# Side-chain replacements in a computed minibinder interface with a SpoU-type methyltransferase domain

## The two chains and the site

The target was a bacterial tRNA/rRNA methyltransferase SpoU type domain-containing protein, possibly a single domain of a longer chain. SpoU-family enzymes methylate RNA.

Target sequence: MKQLRGKSIKKYFKNQEKRSHDIILILENIQYAKNVANIFRTAESAGVSKIFLTGISQRPPFGKGLKKVSRNSENKINYEYAEKTLDILPKIREEGYHIIAIELADHNVLLPNLKEYLNDKPKVCFIAGNEDSGVNRTTLGECDIAVTIPMYGKNPSLNVNISVGIVLFSF

The binder was a 68-residue minibinder.

Starting binder sequence: SEAREARSRILQELVAEQLVDELKDENNGGASLEEFKEQMERIGHIFDLIPIPLDKELFIEVFEEQAQ

Predicted complex (target, then binder):
């Protein structure tokens, strides 16, 4: 068994089949451009087909330092900007996407149950929100459900890129 | 399978890299192995919730490469 590194990783994923789910991601009001750049890398690696950037989320092209963070993933994944998340959700729903906020919410699926929950949902839209305030309340009200990552320890907060990665790779 | 192992490695590398970056930000460019191990343990419980076992050797490797 050989560990994948560098060019071998690129070659491997170039020949790999696409994911069984059609996955899109909304980045709502992500405050820090470094988080957006990191999430582009994460999403590209996870096989996300499109990213929507809404509100204050910094959109590509990224500056020189952040292109290193993203590893130029913005050149490999479709993206689009909208001023408000609520402006794009009706079309996303009309296209058949199940809409899931990554949030701590009372109407949720816990992370361990996400894979089974998605078995009958071939098209999924995840929403990640602002680092401090999360997904807007009005946006959350338009989601079908939330996926909740159980948190442990003294520092319950989890970086938004880590949250996105954990969710996208859990199924 | 190779696909599952590759996916596991990618996720764990991105998580480990993010943890090092956050420690460097908190400590003005420095990150201690002790602090990193604390964060690894905190995050490791999440890996028990998904079918991706925490690879501590990989996390340490990332720390050593990135924290310098």
């Amino acid at each position: 068994m050989k560990q994948l590194r560098g060019k071998s990783i690129k070659k491997y994923f170039k020949n790999q089949e696409k994911r069984s789910h059609d996955i899109i991601l909304i980045l709502e009001n992500i405050q820090y451009a470094k988080n957006v750049a990191n999430i582009f890398r994460t999403a590209e690696s996870a096989g996300v087909s499109k990213i929507f950037l809404t509100g204050i989320s910094q959109r590509p092209p990224f500056g020189k330092g952040l292109k290193k963070v993203s590893r130029n993933s913005e050149n490999k994944i479709n993206y689009e900007y909208a001023e408000k998340t609520l402006d794009i959700l009706p079309k996303i729903r009309e296209e058949g996407y199940h809409i899931i906020a990554i949030e701590l919410a009372d109407h949720n699926v816990l992370l361990p149950n996400l894979k089974e929950y998605l078995n009958d949902k071939p098209k999924v839209c995840f929403i990640a929100g602002n680092e401090d305030s999360g997904v807007n309340r009005t946006t959350l009200g338009e989601c079908d459900i939330a996926v909740t990552i159980p948190m442990y320890g003294k520092n319950p907060s989890l970086n938004v890129n880590i949250s996105v990665g954990i969710v996208l790779f859990s199924f | 399978s190779e696909a599952r192992e590759a996916r596991s490695r990618i996720l764990q590398e991105l998580v480990a890299e993010q943890l090092v970056d956050e420690l460097k930000d908190e400590n003005n460019g420095g990150a201690s192995l002790e602090e990193f191990k604390e964060q690894m343990e905190r995050i490791g419980h999440i890996f028990d919730l998904i079918p991706i076992p925490l690879d501590k050797e990989l996390f340490i490797e990332v720390f050593e490469e990135q924290a310098q």

Every structure and every judgement of binding below was computed; none was measured in an experiment.

The target site combined an apolar surface (Leu111, Pro112, Ile162, Ile166, Phe169) with basic residues (Lys34, Arg41, Arg71), several asparagines, and a loop from Ile149 to Asn159. Binder helix 1 lay along the apolar surface through Ile10, Leu11, Val15 and Leu19, while its Glu17 and Asp21 faced the basic residues. Binder helix 2 met the loop through Arg42, His45, Ile46 and Leu49. Each variant below was built on the parent sequence, meaning the best design up to that point.

## The Ile162 contact and the Ser157 loop

The first variant combined Val15 to Gln with Ile43 to Gln, and was predicted to bind far worse. In the parent, Val15 packed against target Ile162, while Ile43 only grazed Leu158. The variant gave no reliable placement, so its contacts could not be read. A plausible reason is that polar glutamine suited apolar Ile162 poorly.

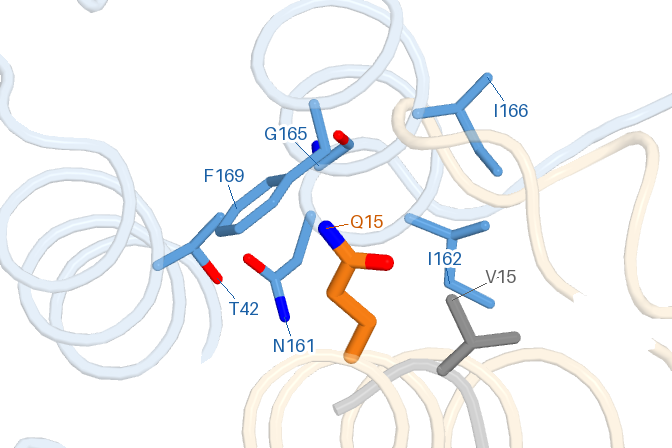
Val15 to Gln, laid onto the parent pose, near target Ile162, Ile166 and Phe169, with the old side chain in gray, the new one in orange and target residues in blue. The close-ups each come from a single predicted structure, whose polar contacts are dashed; a bond that most other predictions lack is treated as absent in the text.

Leu19 to Trp and Arg42 to Ser came next, and the pair was expected to be a far weaker binder. Leu19 had packed on target Ile162, and the Arg42 side chain had hydrogen-bonded to the backbone of Ser157. Again the modelled pose was unreliable. Serine was probably too short to replace arginine's reach, though the large tryptophan may have contributed.

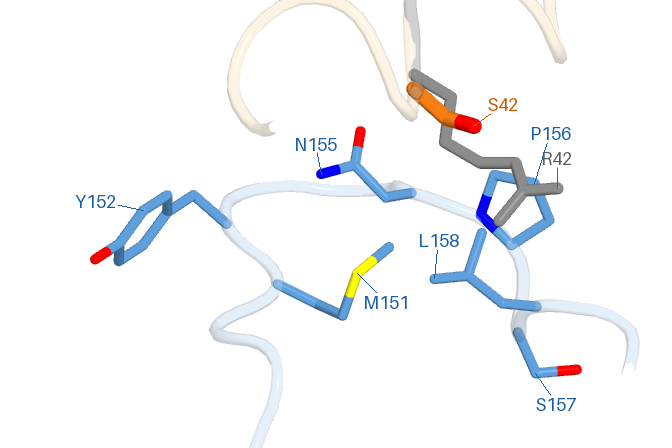
Arg42 to Ser beside target Met151, Tyr152, Asn155 and Ser157.

## Helix 1 from Phe169 to Asn159

With Ile10 to Ala and Gln18 to Glu, the variant was disfavored by the calculation. Ile10 had packed on target Phe169; Ala10 merely grazed Arg41 and Ser45, presumably because its side chain was too small. Glu18 kept a hydrogen bond to Asn38 but exchanged the one to Asn161 for one to Asn159. The two effects could not be separated.

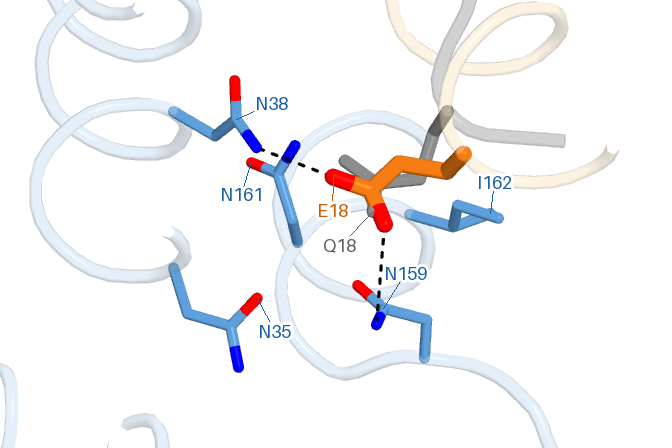
Gln18 to Glu among target Asn38, Asn159, Asn161 and Ile162.

Glu5 to Leu was paired with Leu11 to Lys, and the result was predicted to bind far worse. Glu5 had no steady target contact, whereas Leu11 packed against Gly165, Ile166 and Phe169. No trustworthy pose emerged, but a charged lysine was likely a poor match for that apolar pocket.

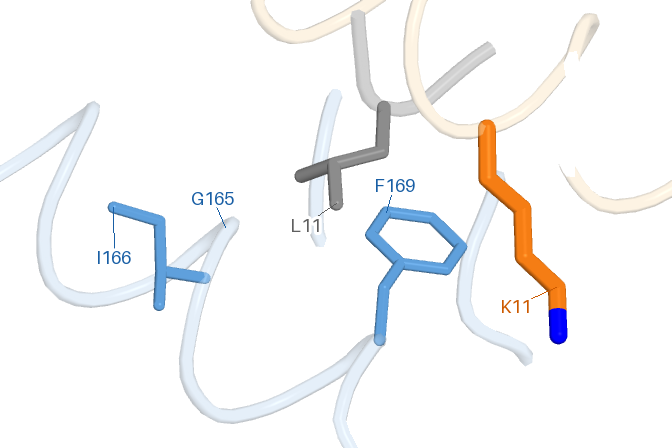
Leu11 to Lys facing target Gly165, Ile166 and Phe169.

The replacements Glu5 to Tyr and Glu22 to Ser left predicted binding about level, and the parent sequence was kept. Tyr5 only grazed target Gln3. Ser22, shorter than glutamate, lost the hydrogen bond to Asn159 and barely reached it. Small gains by Ile10 and Gln18 accompanied the loss of Phe47's contact with Ile166, so the changes may have offset one another.

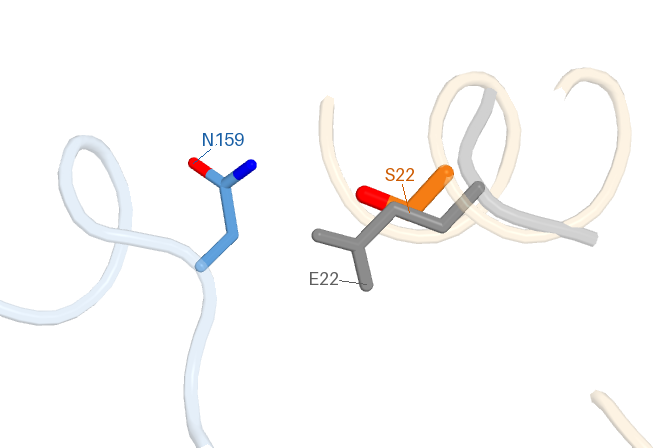
Glu22 to Ser beside target Asn159.

## The basic residues and the Arg19 edge

Glu17 to Asp and Arg42 to Gly together gave a variant expected to be a weaker binder. Asp17 kept its salt bridge with target Arg41 but lost the one with Arg71. Gly42, having no side chain, could not hydrogen-bond to the Ser157 backbone as arginine had. Either loss could have mattered.

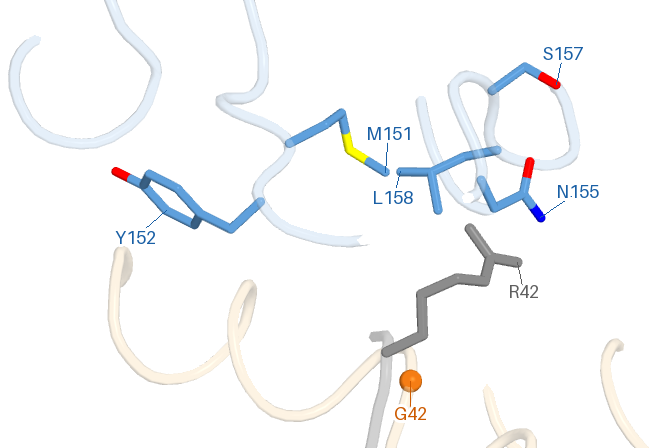
Arg42 to Gly near target Met151, Tyr152, Asn155 and Ser157.

For Glu5 to Met with Arg7 to Gln, the calculation showed no clear preference, and the parent stayed in place. Met5 gained no steady contact. Gln7 still packed on target Phe169 and removed a positive charge from the neighborhood of Arg19, yet Ala6 lost its contact with Phe13. Relieving the like charges brought no visible net benefit.

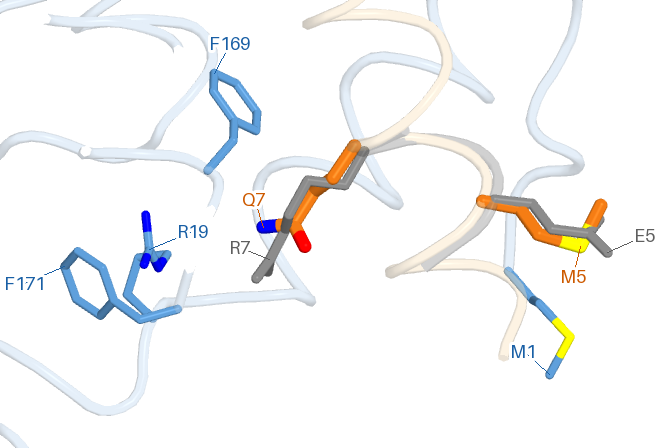
Arg7 to Gln and Glu5 to Met near target Met1, Arg19, Phe169 and Phe171.

Val15 to Ile, made with Glu61 to Arg, was predicted to bind worse. Ile15 still packed on target Ile162, and residue 61 had no steady contact before or after. Nearby, Gln18 gave up its hydrogen bond to Asn38 and its packing on Asn159, gaining a hydrogen bond to Asn159. The bulkier isoleucine may have disturbed its surroundings.

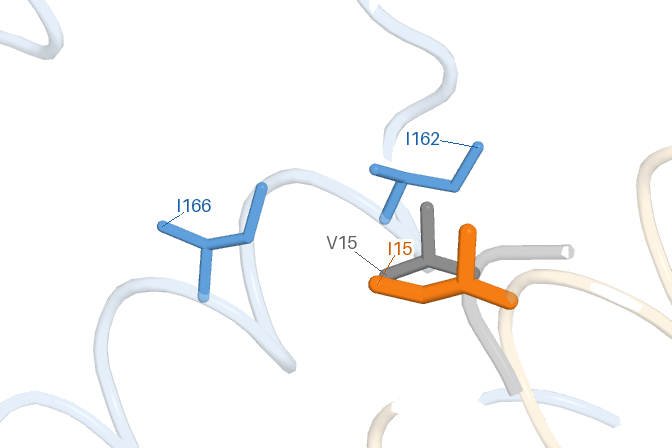
Val15 to Ile beside target Ile162 and Ile166.

## The Pro112 and Tyr152 surface

His45 to Arg and Leu49 to Gln formed a variant that was favored by the calculation, and both replacements were carried into the new parent sequence. Arg45 packed on target Tyr152 as histidine had, and Gln49 still packed on Pro112 and Pro150. Several contacts elsewhere disappeared, including Ile50 with Leu111. The listed contacts therefore did not explain the improvement, nor did they show which replacement mattered more.

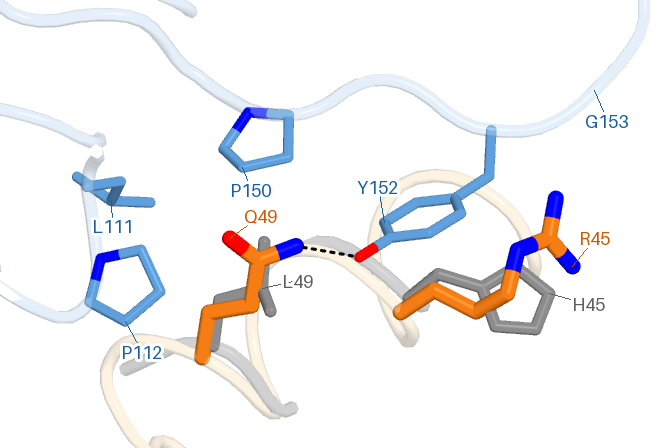
Leu49 to Gln and His45 to Arg around target Pro112, Pro150 and Tyr152.

On this new parent, Val15 to Ile and Arg42 to Lys were expected to produce a weaker binder. Arg42 now packed on target Met151 and hydrogen-bonded to the backbones of Asn155 and Ser157; Lys42 held none of these contacts. Ile15 still met Ile162, but the pose shifted and Leu19 lost that residue. With both positions altered, the cause stayed open.

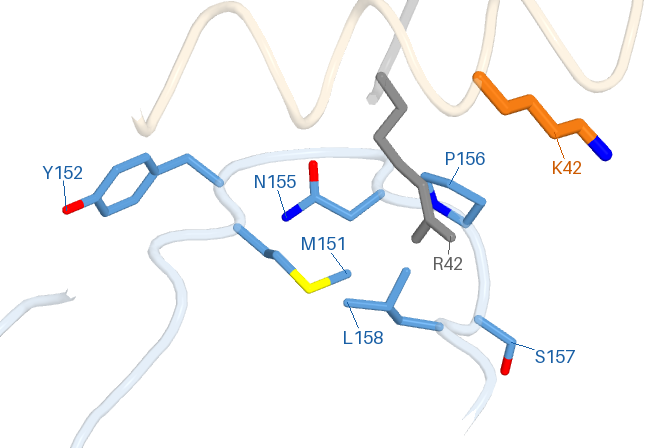
Arg42 to Lys near target Met151, Asn155 and Ser157.

## Along helix 1 again

The combination of Arg7 to Phe and Val15 to Ser was predicted to bind far worse. Arg7 had packed on target Phe169 and Val15 on Ile162. The absence of a dependable pose hid the new contacts. Small, polar serine probably offered Ile162 less than valine did, but the share due to Phe7 was unknown.

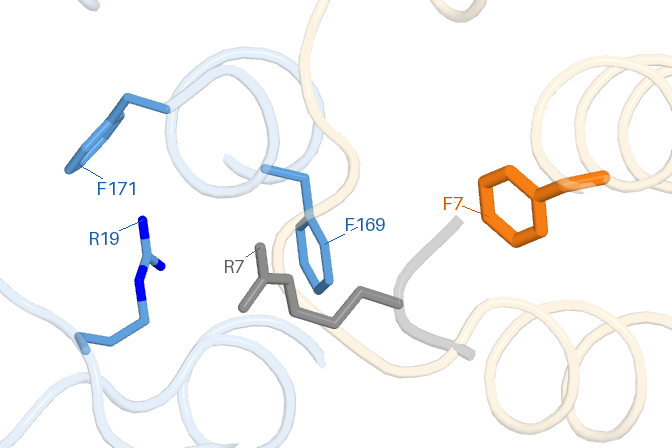
Arg7 to Phe, laid onto the parent pose, near target Arg19, Phe169 and Phe171.

Leu14 to Gln with Arg42 to Lys was disfavored by the calculation. Gln14 kept its packing on target Arg41 and gained a hydrogen bond to Ser45, but lost Thr42. Lys42 retained the hydrogen bond to the Ser157 backbone while losing Asn155 and Met151. Polar gains at Gln18, Asp25 and Gln49 evidently did not compensate for the combined losses.

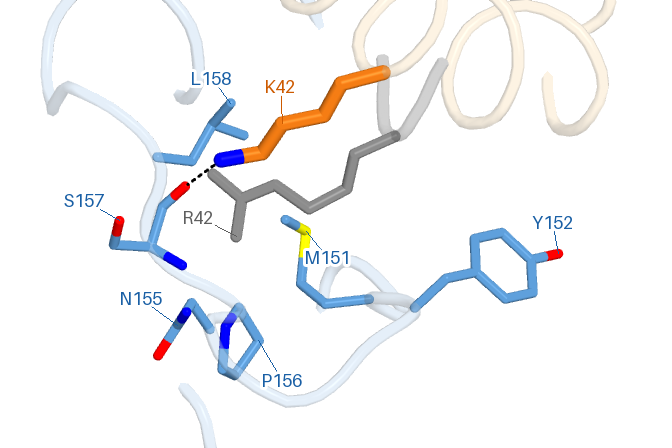
Arg42 to Lys near target Met151, Asn155, Ser157 and Leu158.

Arg7 to Met and Glu17 to Tyr left the predicted strength roughly unchanged, so neither was adopted. Met7 still packed on target Phe169, as its apolar side chain allowed. Tyr17 lost the salt bridge with Arg41, and Arg42 lost its hydrogen bonds to the loop backbone. The near-tie was not explained by these losses, although Ile10 did gain a contact with Phe13.

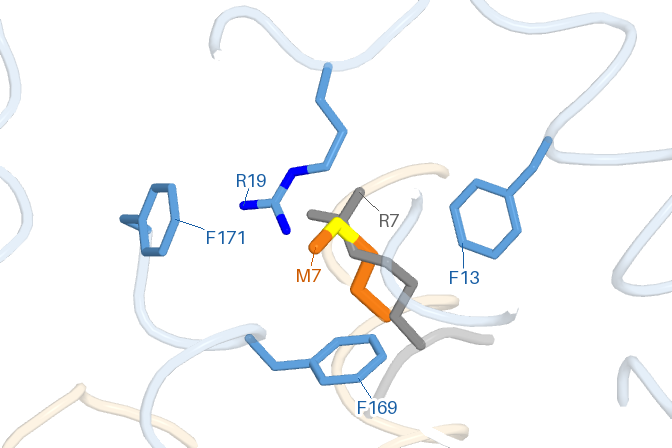
Arg7 to Met near target Phe13, Arg19 and Phe169.

Glu2 to Ser and Leu11 to Gln made a variant expected to be a far weaker binder. Residue 2 had no steady contact in either version. Gln11 kept target Phe169 but lost Gly165, the pose shifted, and Leu14 and Val15 lost their packing on Thr42 and Ile162. Polar glutamine was probably unsuited to this apolar surface.

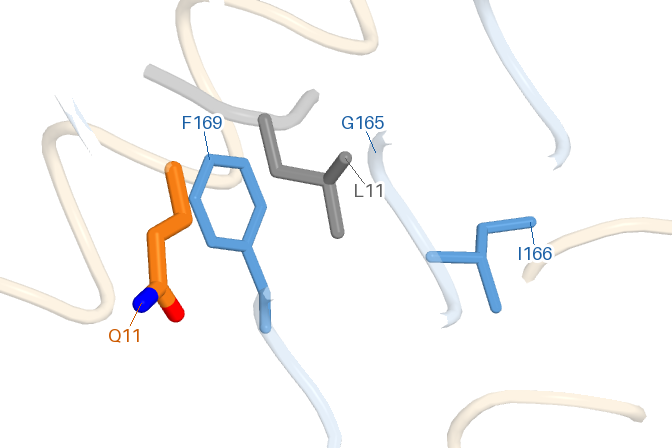
Leu11 to Gln against target Gly165, Ile166 and Phe169.

## Lys34 and the helix 2 core

Asp21 to Glu and Phe47 to Leu gave a variant predicted to bind better, and both entered the parent sequence. Glu21 kept the salt bridge with target Lys34, packed along it, and added a hydrogen bond to Asn38, plausibly because glutamate is longer. Leu47, like phenylalanine, only grazed Ile166. Arg7, Gln49 and Ile50 also gained contacts, so credit could not be assigned to either replacement alone.

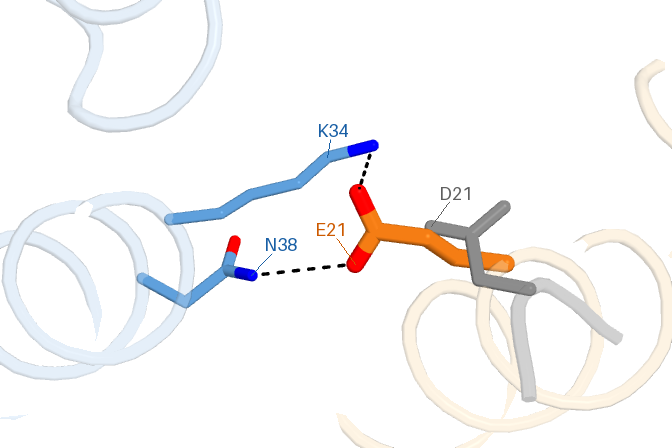
Asp21 to Glu beside target Lys34 and Asn38.

Leu19 to Ile together with Arg42 to Lys scarcely altered the prediction, and the parent was retained. Ile19 touched target Ile162 only lightly. Lys42 preserved the hydrogen bonds to the backbones of Asn155 and Ser157, which may explain why this pairing was tolerated.

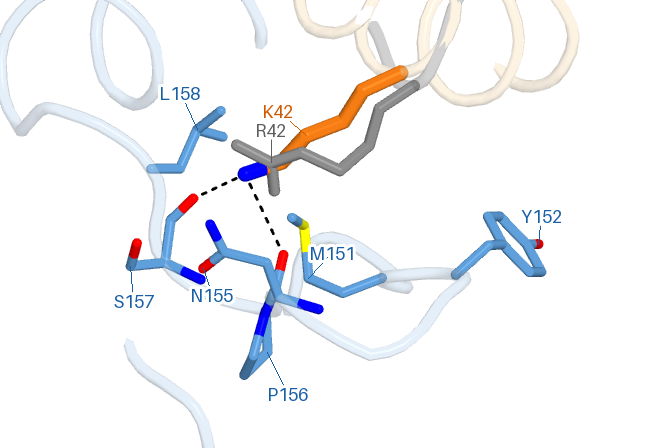
Arg42 to Lys near target Met151, Asn155 and Ser157.

Ile46 to Met and Ile50 to Phe were strongly disfavored by the calculation. Met46 kept target Met151 and Leu158 but lost Ile149, Tyr152 and Ile166. Phe50 gained Ile149, Pro150 and Ile166 while losing Ser170, and the pose shifted. Apolar character alone was evidently not enough; the altered size and shape probably disrupted the fit.

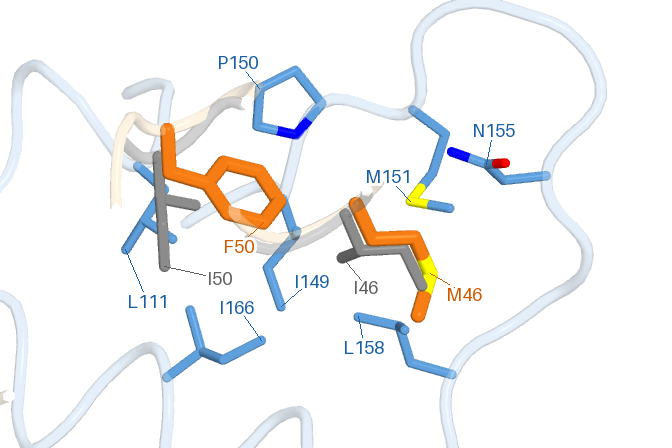
Ile46 to Met and Ile50 to Phe, with the old binder laid onto the new pose, near target Leu111, Ile149, Met151 and Leu158.

## Helix 3 and the Phe171 edge

Ile60 to Leu and Gln66 to Asn made no appreciable difference to predicted binding, and the parent stood. Neither position had a steady target contact before or after, which fits the flat result.

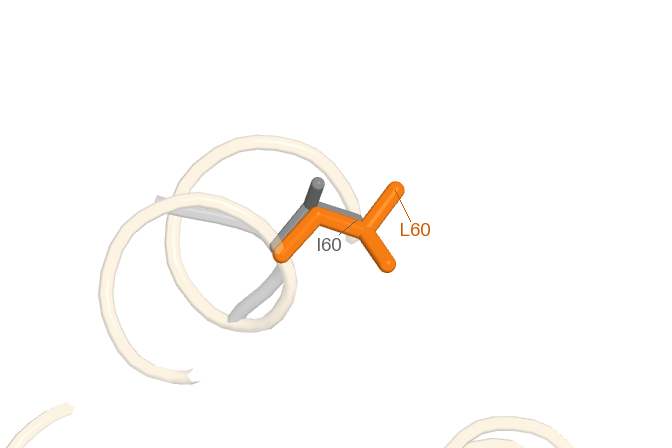
Ile60 to Leu on binder helix 3, with no target residue close enough to be drawn.

Arg7 to Phe and Val15 to Ala yielded a variant predicted to bind far worse. Phe7 packed on target Arg19 and Phe169 but lost arginine's hydrogen bond to the Phe171 backbone. Ala15, smaller than valine, barely reached Ile162. Gln18 also lost its hydrogen bonds to Asn38 and Asn161, leaving the blame shared.

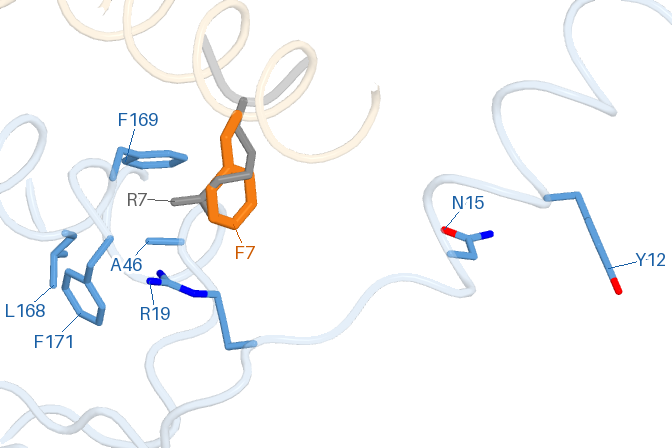
Arg7 to Phe near target Arg19, Phe169 and Phe171.

## The resulting interface

The best design carried four replacements: Asp21 to Glu, His45 to Arg, Phe47 to Leu and Leu49 to Gln. It was expected to be a far stronger binder than the starting sequence, and its modelled interface was a confident one.

Final binder sequence: SEAREARSRILQELVAEQLVEELKDENNGGASLEEFKEQMERIGRILDQIPIPLDKELFIEVFEEQAQ

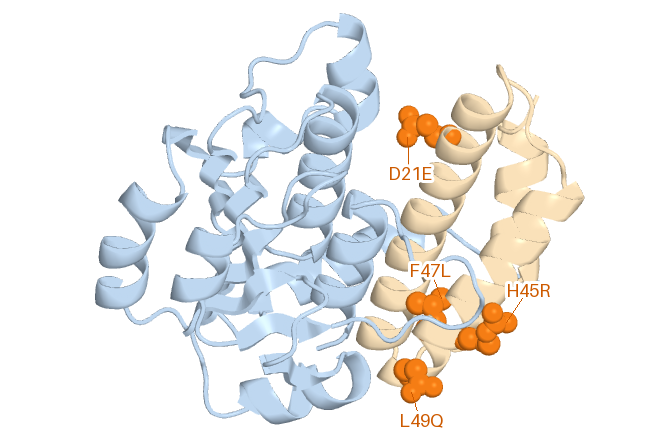
The whole final complex, with the target in pale blue, the binder in pale orange and the side chains that differ from the start as orange spheres.

## What this target wants from a binder

The predictions favored an apolar stripe on helix 1. Leu11 faced Gly165 and Phe169, and both polar substitutes there fell far behind. Val15 suited Ile162 better than any alternative tried, whether larger, smaller or polar, although each came with a partner. Ile10 and Leu14 also appeared best left apolar, on thinner evidence. Position 19 seemed to accept isoleucine.

Around that stripe, the predictions favored polar side chains matched to their neighbors: a long acid at 21 for Lys34 and Asn38, and glutamine at 18 for the asparagines. An acid at 17 paired with Arg41 and Arg71 but did not look essential. Position 7 tolerated glutamine or methionine, while phenylalanine appeared only in much weaker variants that also changed Val15.

On helix 2, a long basic side chain at 42 suited the loop backbone; glycine and serine came with losses, and lysine gave mixed results. Arg45 and Gln49 were favored as a pair over histidine and leucine. Ile46 and Ile50 were best left alone, since changing both to other apolar residues was costly. Polar or charged residues against Ile162 and Phe169 were the clearest thing to avoid, while replacements far from the target, as on helix 3, offered little to gain.